# Fitting a nanobody to a Staphylothermus phosphohydrolase

The surface this nanobody covers is built around β-strands, where hydrophobic side chains and exposed backbone lie beside a lysine and a helix-borne glutamate. It belongs to a response regulator receiver modulated metal dependent phosphohydrolase from Staphylothermus, possibly a single domain of that protein.

Target sequence: MSNNIVMITINDKGYVTPLDKASKIAIYDASKHVVIEELKNPYKEGFWILEEVFDKYDPAIIITGEISEELAYDVEENGVKVYVAKPHKIHDLIRDLFL

Starting nanobody: QVQLAETGGGLVQPGGARTLSCAASESVSSFLFIGWYRQAPGKPRELVAEIQRDGYLNYGDSLKGRFTISRDNAANTVNLQMNNLAPEDTALYYCNAFRVRRSPLPEYWGQGTQVTVSS

The predicted pose of the binder on its target:
Amino acid sequence: MSNNIVMITINDKGYVTPLDKASKIAIYDASKHVVIEELKNPYKEGFWILEEVFDKYDPAIIITGEISEELAYDVEENGVKVYVAKPHKIHDLIRDLFL
Amino acid sequence: QVQLAETGGGLVQPGGARTLSCAASESVSSFLFIGWYRQAPGKPRELVAEIQRDGYLNYGDSLKGRFTISRDNAANTVNLQMNNLAPEDTALYYCNAFRVRRSPLPEYWGQGTQVTVSS
Repeated sequence: MSNNIVMITINDKGYVTPLDKASKIAIYDASKHVVIEELKNPYKEGFWILEEVFDKYDPAIIITGEISEELAYDVEENGVKVYVAKPHKIHDLIRDLFL
Repeated sequence: QVQLAETGGGLVQPGGARTLSCAASESVSSFLFIGWYRQAPGKPRELVAEIQRDGYLNYGDSLKGRFTISRDNAANTVNLQMNNLAPEDTALYYCNAFRVRRSPLPEYWGQGTQVTVSS
């Protein structure tokens, strides 16, 4: 199956937010142009739990806000590309990048 | 199918400079990511520099300050200026581009261009 999964780290109001501060992760299917679910962001509980989320969804990309080079490196070591975005509403970001 | 073509490789003396160029068969501004990776013999492929669609730049951590990536929309190329080259910069340099809008996705690679820094 093709895998077009994009993770987007957001706050409770749906704004793109840094991975280490975001409350949620939206799971976006770029082939169907739909957010298929939203997860509570497990990052504060440990990076290894986020790695389990990467294993489950096999995302191509994570879209986040400002991120340290160290954290971006750790994410990219998991085969997930990091896209750094300015604070946007998630729907505006999806329109601008994917539609 | 996206095609990426690297030019600019070759032999360079330590302390020298070189510009690599990547020409793309589609607009270089249409990719979510476009940039350069490198692979030295016996080492894993690593990020050198890349440009996001919105212009954000990401460099390999040890390469900031010596390497500069830029996008030339008129020439439709992505260029890597490398300064103060050392033997550890010897590698095969690949142009890489990433898209999400089409299936199957998502990565395209050039054939690579060799940069060799002599001692």

Every structure and binding outcome here is predicted rather than measured. Numbering runs sequentially along each chain, not by an antibody scheme. Each round alters the incumbent, the best design so far.

## 1. D54N and N58K

In the binder's CDR2, Asp54 grazes target Tyr83 and Val84, and Asn58 grazes target Glu76. Do D54N and N58K favour or disfavour binding?

They favour predicted binding, and both carry forward. Asn54 packs against target Tyr83 and hydrogen-bonds to it and the Val84 backbone. Lys58 forms a salt bridge with target Glu76 and hydrogen-bonds to the Val82 backbone. Added donors and a complementary charge plausibly both help.

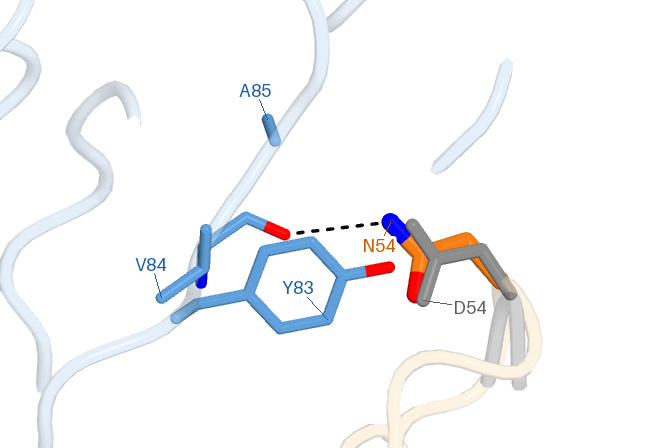
D54N is shown with the old side chain gray, the new one orange, and target Tyr83, Val84 and Ala85 blue. Here and below, any dashes link polar atoms that lie close in one sampled model; the discussion ignores those that don't recur across predictions.

## 2. F33Y, N54K, F98Y and R101K

Binder Phe33 covers target Ile61, Lys81, Val82 and Tyr83, sharing the first two with binder Phe98. Binder Asn54 holds the target strand, and binder Arg101 meets the target's own Phe98. Do these substitutions strengthen, weaken or preserve binding?

They greatly weaken it, by this estimate. No reliable binding arrangement emerges, so contacts cannot identify the cause.

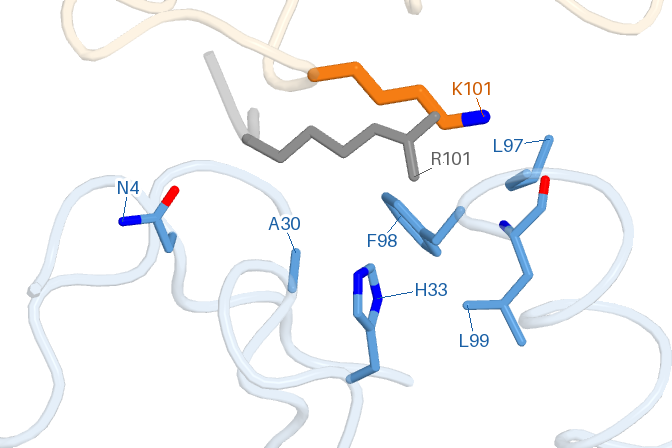
R101K is overlaid on the earlier pose near target Leu97, Phe98 and Leu99.

## 3. R99L and P104L

In CDR3, Arg99 has no lasting target contact, and Pro104 brushes target Asn3. Do R99L and P104L damage the interface?

No, predicted binding benefits greatly, and both join the incumbent. Leu99 makes no lasting contact, and Leu104 only brushes target Asn3 and Asn4. However, the binder shifts, bringing its Leu105 against target Phe98, so the benefit may come indirectly from reshaping the loop.

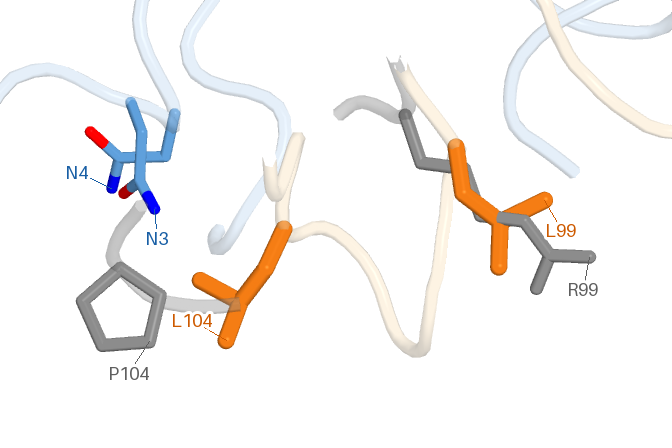
P104L and R99L appear with target Asn3 and Asn4, the old binder overlaid on the new pose.

## 4. N96R and L105Q

Binder Asn96 has no regular partner, while Leu105 nestles among target Asn3, Asn4, Ile61 and Phe98. Is binding favoured by N96R and L105Q?

It is disfavoured in the prediction. Gln105 disengages, and Arg96 brings positive charge near target Lys81. Lost hydrophobic packing and repulsion could both contribute.

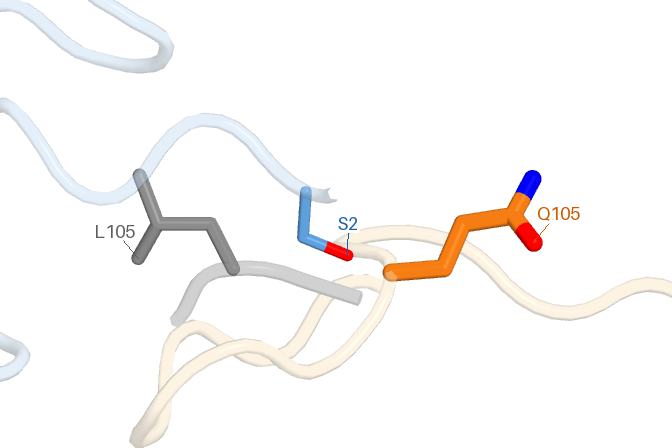
L105Q appears near target Ser2, the old binder overlaid on the new pose.

## 5. L32P and S103Q

CDR1's Leu32 rests on target Tyr83 and Leu97, and CDR3's Ser103 on target Ser31. What is your estimate for L32P and S103Q?

Predicted binding weakens sharply. Gln103 contacts target Ala30, Ser31 and His33, hydrogen-bonding to the last, but Pro32 merely grazes target Tyr83. Losing leucine's hydrophobic reach may outweigh the additions.

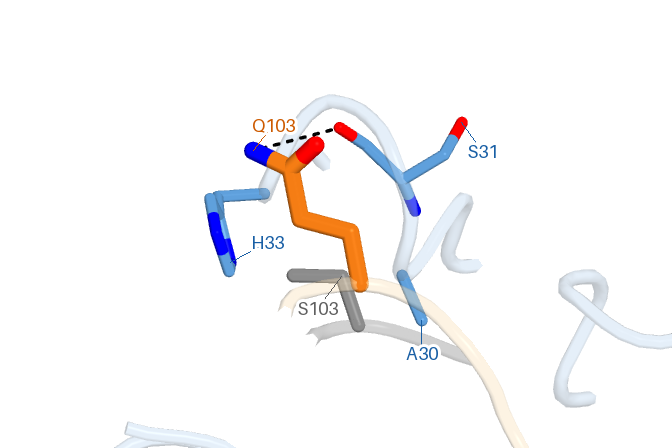
S103Q is shown with target Ala30, Ser31 and His33.

## 6. L32I and Y56S

Binder Leu32 spans target Tyr83 and Leu97, while CDR2's Tyr56 covers target Val84. Would L32I and Y56S harm the interface?

Yes, modelled binding suffers badly. Ile32 keeps only target Tyr83, Ser56 scarcely reaches target Val84, and binder Lys58 loses its hydrogen bond to the target backbone. Both replacements probably cover less hydrophobic surface.

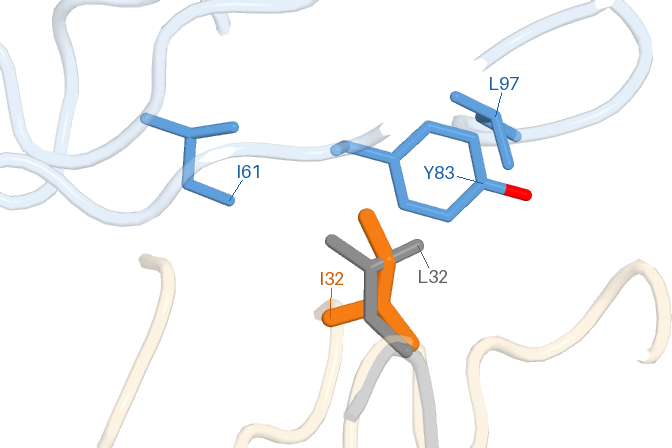
L32I is shown with target Ile61, Tyr83 and Leu97.

## 7. Y56H and L105S

Binder Tyr56 lies on target Val84, and Leu105 occupies the patch around target Ile61 and Phe98. Do Y56H and L105S favour binding?

They disfavour it, as computed. His56 preserves its contact while Ser105 detaches, making the small polar serine the likelier cause.

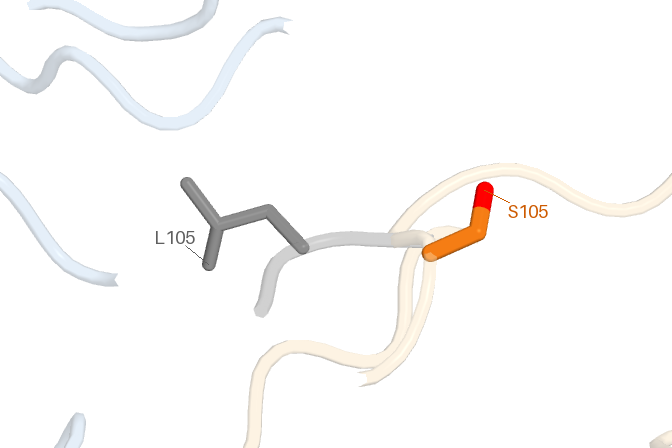
L105S is shown with the old binder overlaid on the new pose.

## 8. E50Y and S103H

CDR2's Glu50 forms a salt bridge with target Lys81, and binder Ser103 touches target Ser31. Will E50Y and S103H strengthen, weaken or preserve binding?

They weaken it greatly, by this estimate. Tyr50 hydrogen-bonds to target Glu76 and the Val82 backbone, and His103 to the target's Ser31 backbone. Yet the salt bridges from binder positions 50 and 58 both vanish, apparently a poor exchange.

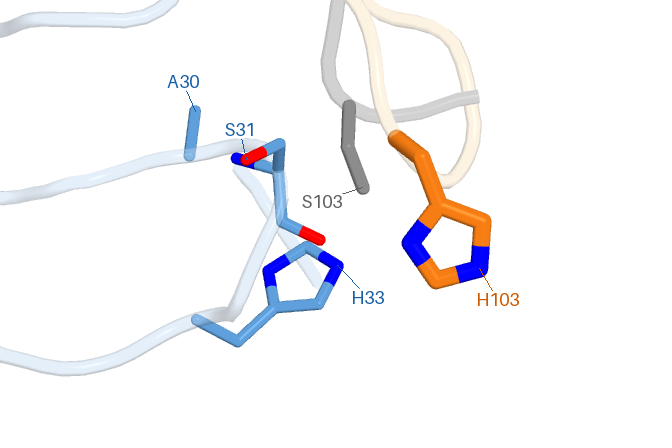
S103H is shown with target Ala30, Ser31 and His33.

## 9. E50A and L105Y

Binder Glu50 pairs with target Lys81, and Leu105 reaches target Ile61 and Phe98. Do E50A and L105Y damage the interface?

Yes, heavy damage is predicted. Ala50 has no partner, and Tyr105 packs only against target Asn3. The binder shifts and its Glu107 pairs with target Lys81, which seemingly cannot offset the lost packing.

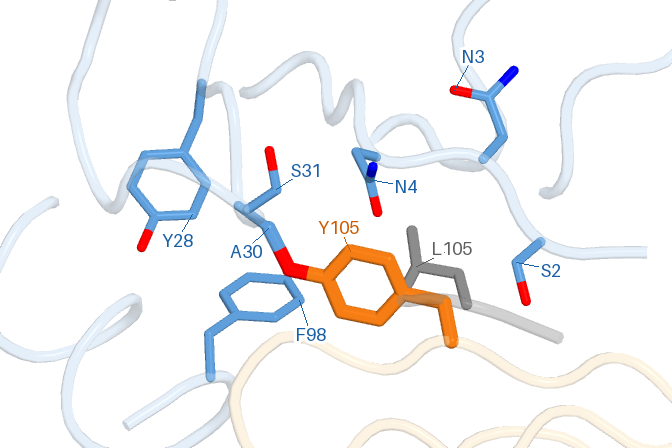
L105Y is shown with target residues including Asn3, Asn4 and Phe98.

## 10. F33L and F98E

Binder Phe33 spans target Ile61 and Lys81 through Tyr83, while binder Phe98 leans on that lysine. Are F33L and F98E favourable or unfavourable?

They are unfavourable for predicted binding. Leu33 misses target Ile61 and Val82, and Glu98 only skims target Ala60 and Lys81, forming no salt bridge. Binder Lys58 also loses its charge pairing. Reduced central packing may unsettle neighbouring contacts.

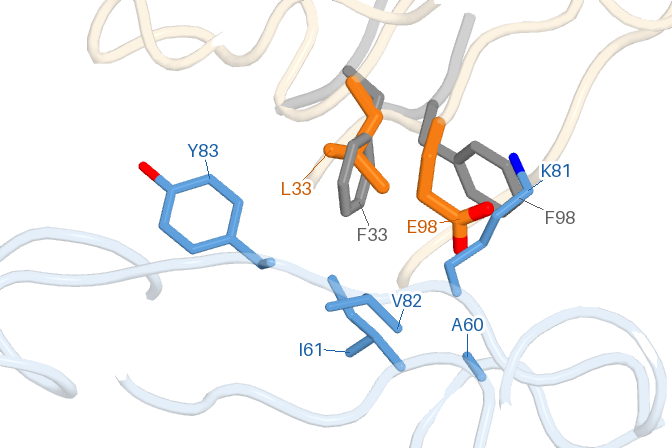
F33L and F98E are shown with target Ala60, Ile61 and Lys81 through Tyr83.

## 11. F33V, E50D, R53S and Y56S

Binder Phe33, Glu50 and Tyr56 line the target strand from Lys81 to Val84, and Arg53 hydrogen-bonds to the target's Leu97 backbone. How does binding fare with these shorter side chains?

It is predicted to be much weaker. Val33 loses target Ile61 and Val82, Ser56 hardly reaches target Val84, and Ser53 switches to target Tyr83. Asp50 keeps the salt bridge but sits near target Glu76. Thinner packing and repulsion are plausible causes.

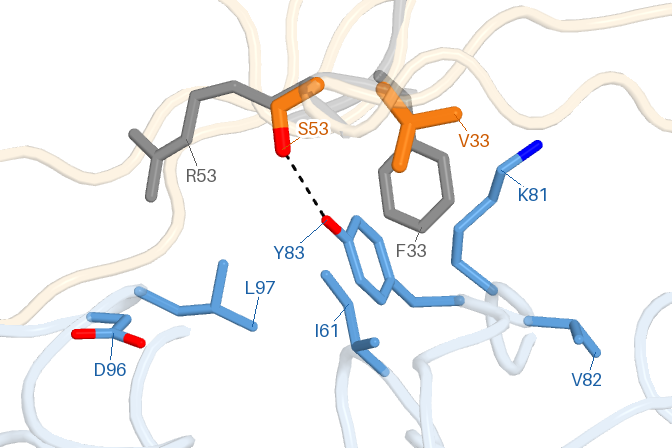
F33V and R53S are shown with target residues including Ile61, Tyr83 and Leu97.

## 12. N54I and K58H

Binder Asn54 and Lys58 hydrogen-bond to the target backbone at Val84 and Val82, and the lysine pairs with target Glu76. Would N54I and K58H hurt?

Yes, computed binding suffers greatly. Ile54 only grazes the strand, its side chain unable to hydrogen-bond. His58 contacts target Tyr73 and hydrogen-bonds to Glu76, probably a poor replacement for a salt bridge.

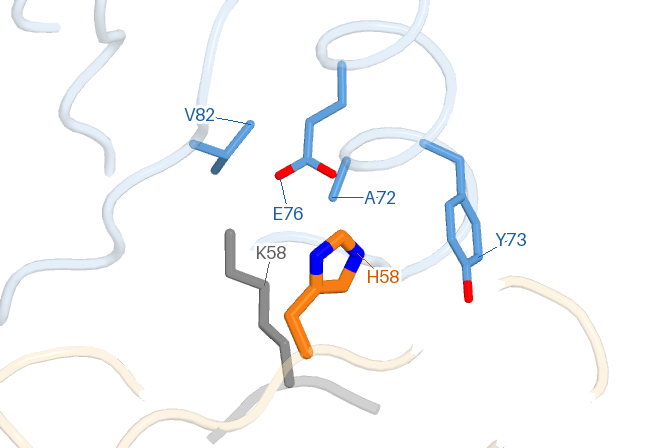
K58H is shown with target Ala72, Tyr73, Glu76 and Val82.

## 13. L32P and F33R

Binder Leu32 and Phe33 together cover the surface around target Ile61, Tyr83 and Leu97. Do L32P and F33R favour or disfavour binding?

They strongly disfavour predicted binding, and the binder cannot be placed with confidence. Proline might distort CDR1 and arginine might repel target Lys81, but no dependable contacts confirm this.

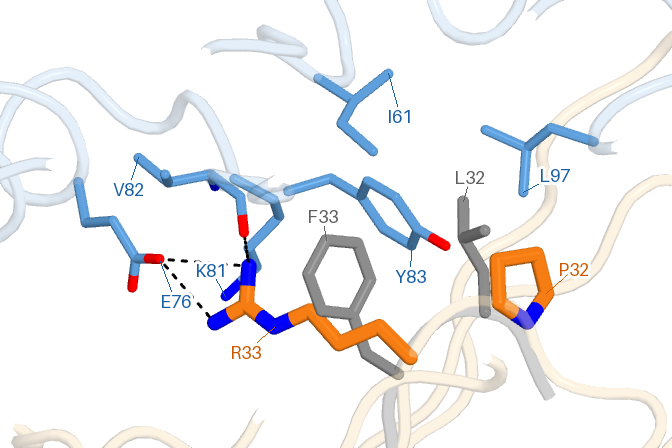
F33R and L32P are shown with target residues including Ile61, Lys81 and Tyr83.

## 14. R53F and L105K

Binder Arg53 bonds to the target's Leu97 backbone, while Leu105 sits against target Ile61 and Phe98. Do R53F and L105K strengthen, weaken or preserve binding?

They weaken it, by this estimate. Phe53 trades the hydrogen bond for packing against target Leu97, and Lys105 disengages, probably because charge suits that hydrophobic patch poorly.

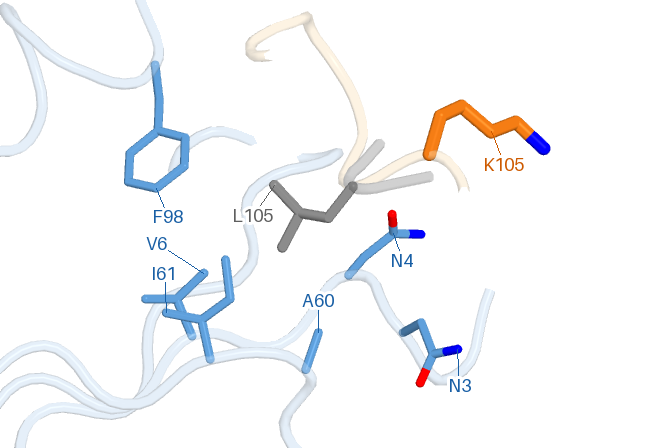
L105K is shown with target residues including Asn3, Ile61 and Phe98.

## 15. Y56S, N96L, F98Y and S103K

Binder Tyr56, Phe98 and Ser103 touch target Val84, Lys81 and Ser31 respectively, while binder Asn96 lacks a steady partner. Do these substitutions damage the interface?

Yes, binding is expected to suffer severely. Tyr98 retains its contact and Leu96 gains none, while Ser56 and Lys103 only skim the target. Looser packing at those two positions may explain the decline.

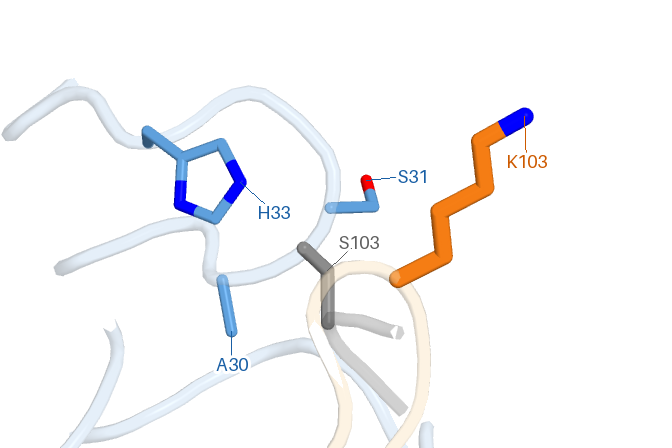
S103K is shown with target Ala30, Ser31 and His33.

## 16. E50D, S103V, L104Y and L105Q

Binder Glu50 pairs with target Lys81, and binder residues 103 to 105 run past target Ser31, Asn3 and Asn4 to Ile61 and Phe98. Does this combination favour binding?

It strongly disfavours modelled binding. Asp50 keeps the salt bridge, Val103 makes a backbone hydrogen bond with target Asn4, and Tyr104 stays peripheral. Gln105 again loses leucine's contacts, a likely contributor.

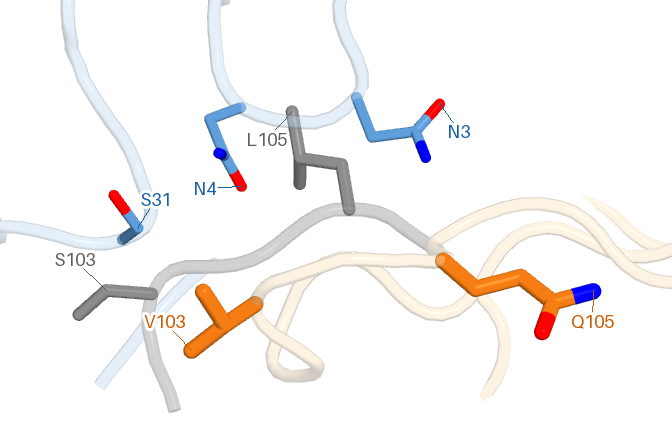
L105Q and S103V appear with target Asn3, Asn4 and Ser31, the old binder overlaid on the new pose.

## 17. F31M, R53K, F98L and E107T

Binder Phe31 and Glu107 lack lasting contacts, Arg53 bonds to the target's Leu97 backbone, and binder Phe98 touches target Lys81. Do these substitutions strengthen, weaken or preserve binding?

They strengthen it, by this estimate, and all carry forward. Lys53 bonds to the target's Asp96 backbone, Leu98 still touches target Lys81, and Met31 and Thr107 remain unengaged. Binder Asn54 and Ser103 gain backbone hydrogen bonds with target Tyr83 and Ser31, and Leu104 settles against target Asn3. Closer seating may explain the gain, though no single substitution can be credited.

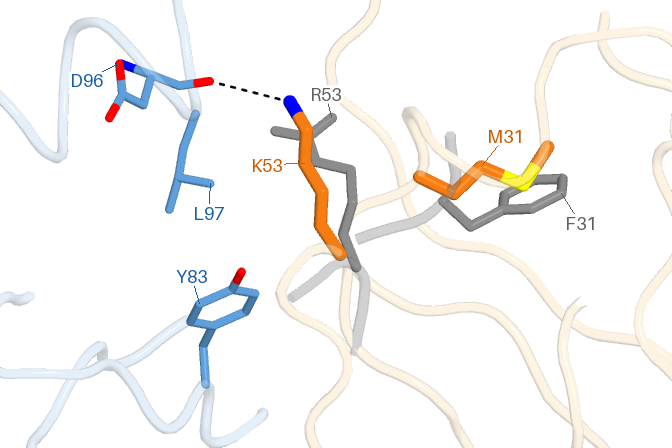
R53K and F31M are shown with target Tyr83, Asp96 and Leu97.

## 18. F33W, Y56Q, S103N and L105K

Binder Phe33 and Tyr56 cover the target strand, Ser103 bonds to target Ser31 and His33, and Leu105 contacts target Asn3, Ala60, Ile61 and Phe98. Would these substitutions harm the interface?

Yes, predicted binding suffers greatly, and no trustworthy complex emerges to explain why. Disturbing several anchors together is a plausible cause.

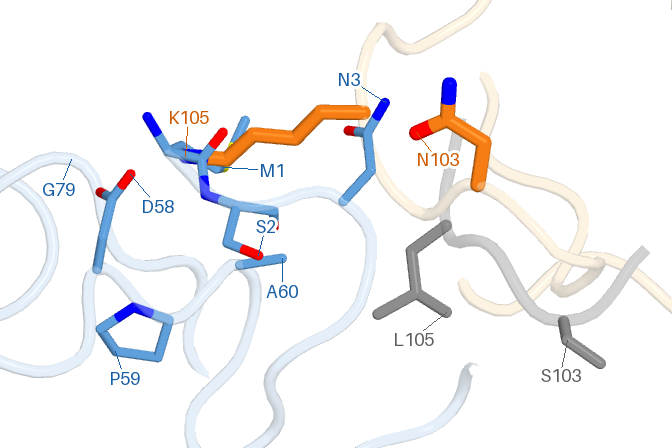
L105K and S103N are overlaid on the earlier pose near target residues including Asn3, Asp58 and Ala60.

## What the predictions favour

The best design comes from round 17 and includes the substitutions of rounds 1 and 3. Its interface is confidently modelled, and its predicted binding is far better than the starting nanobody's.

Final sequence: QVQLAETGGGLVQPGGARTLSCAASESVSSMLFIGWYRQAPGKPRELVAEIQKNGYLKYGDSLKGRFTISRDNAANTVNLQMNNLAPEDTALYYCNALLVRRSLLPTYWGQGTQVTVSS

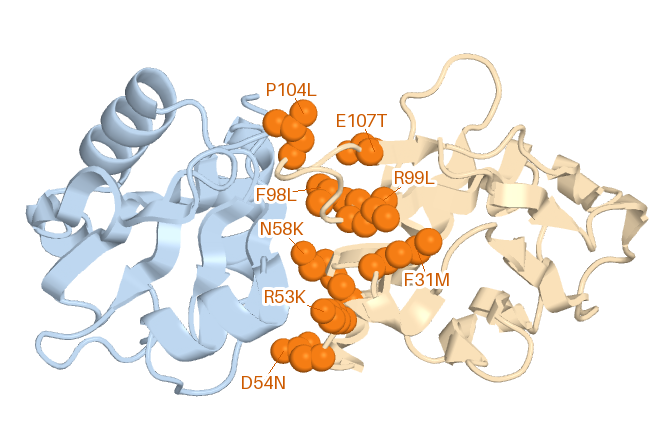
The final complex shows the target in pale blue and the binder in pale orange, with side chains that differ from the start as orange spheres.

The predictions favour hydrophobic side chains of particular shapes: Leu32 against target Leu97, Phe33 across target Ile61 and Lys81 through Tyr83, a ring at binder position 56 over target Val84, and Leu105 against target Ile61 and Phe98. Leucine suffices at binder position 98.

They also favour complementary charges, with binder Glu50 facing target Lys81 and binder Lys58 facing target Glu76. Binder Gln52, Lys53, Asn54 and a small Ser103 supply hydrogen bonds to exposed target backbone.

Because substitutions always come in groups here, the rules for single positions are inferences. On the binder, the predictions argue against replacing Leu32 or Phe33, shrinking Tyr56 to serine, giving up either salt bridge, or putting a polar, charged or bulky aromatic side chain at position 105.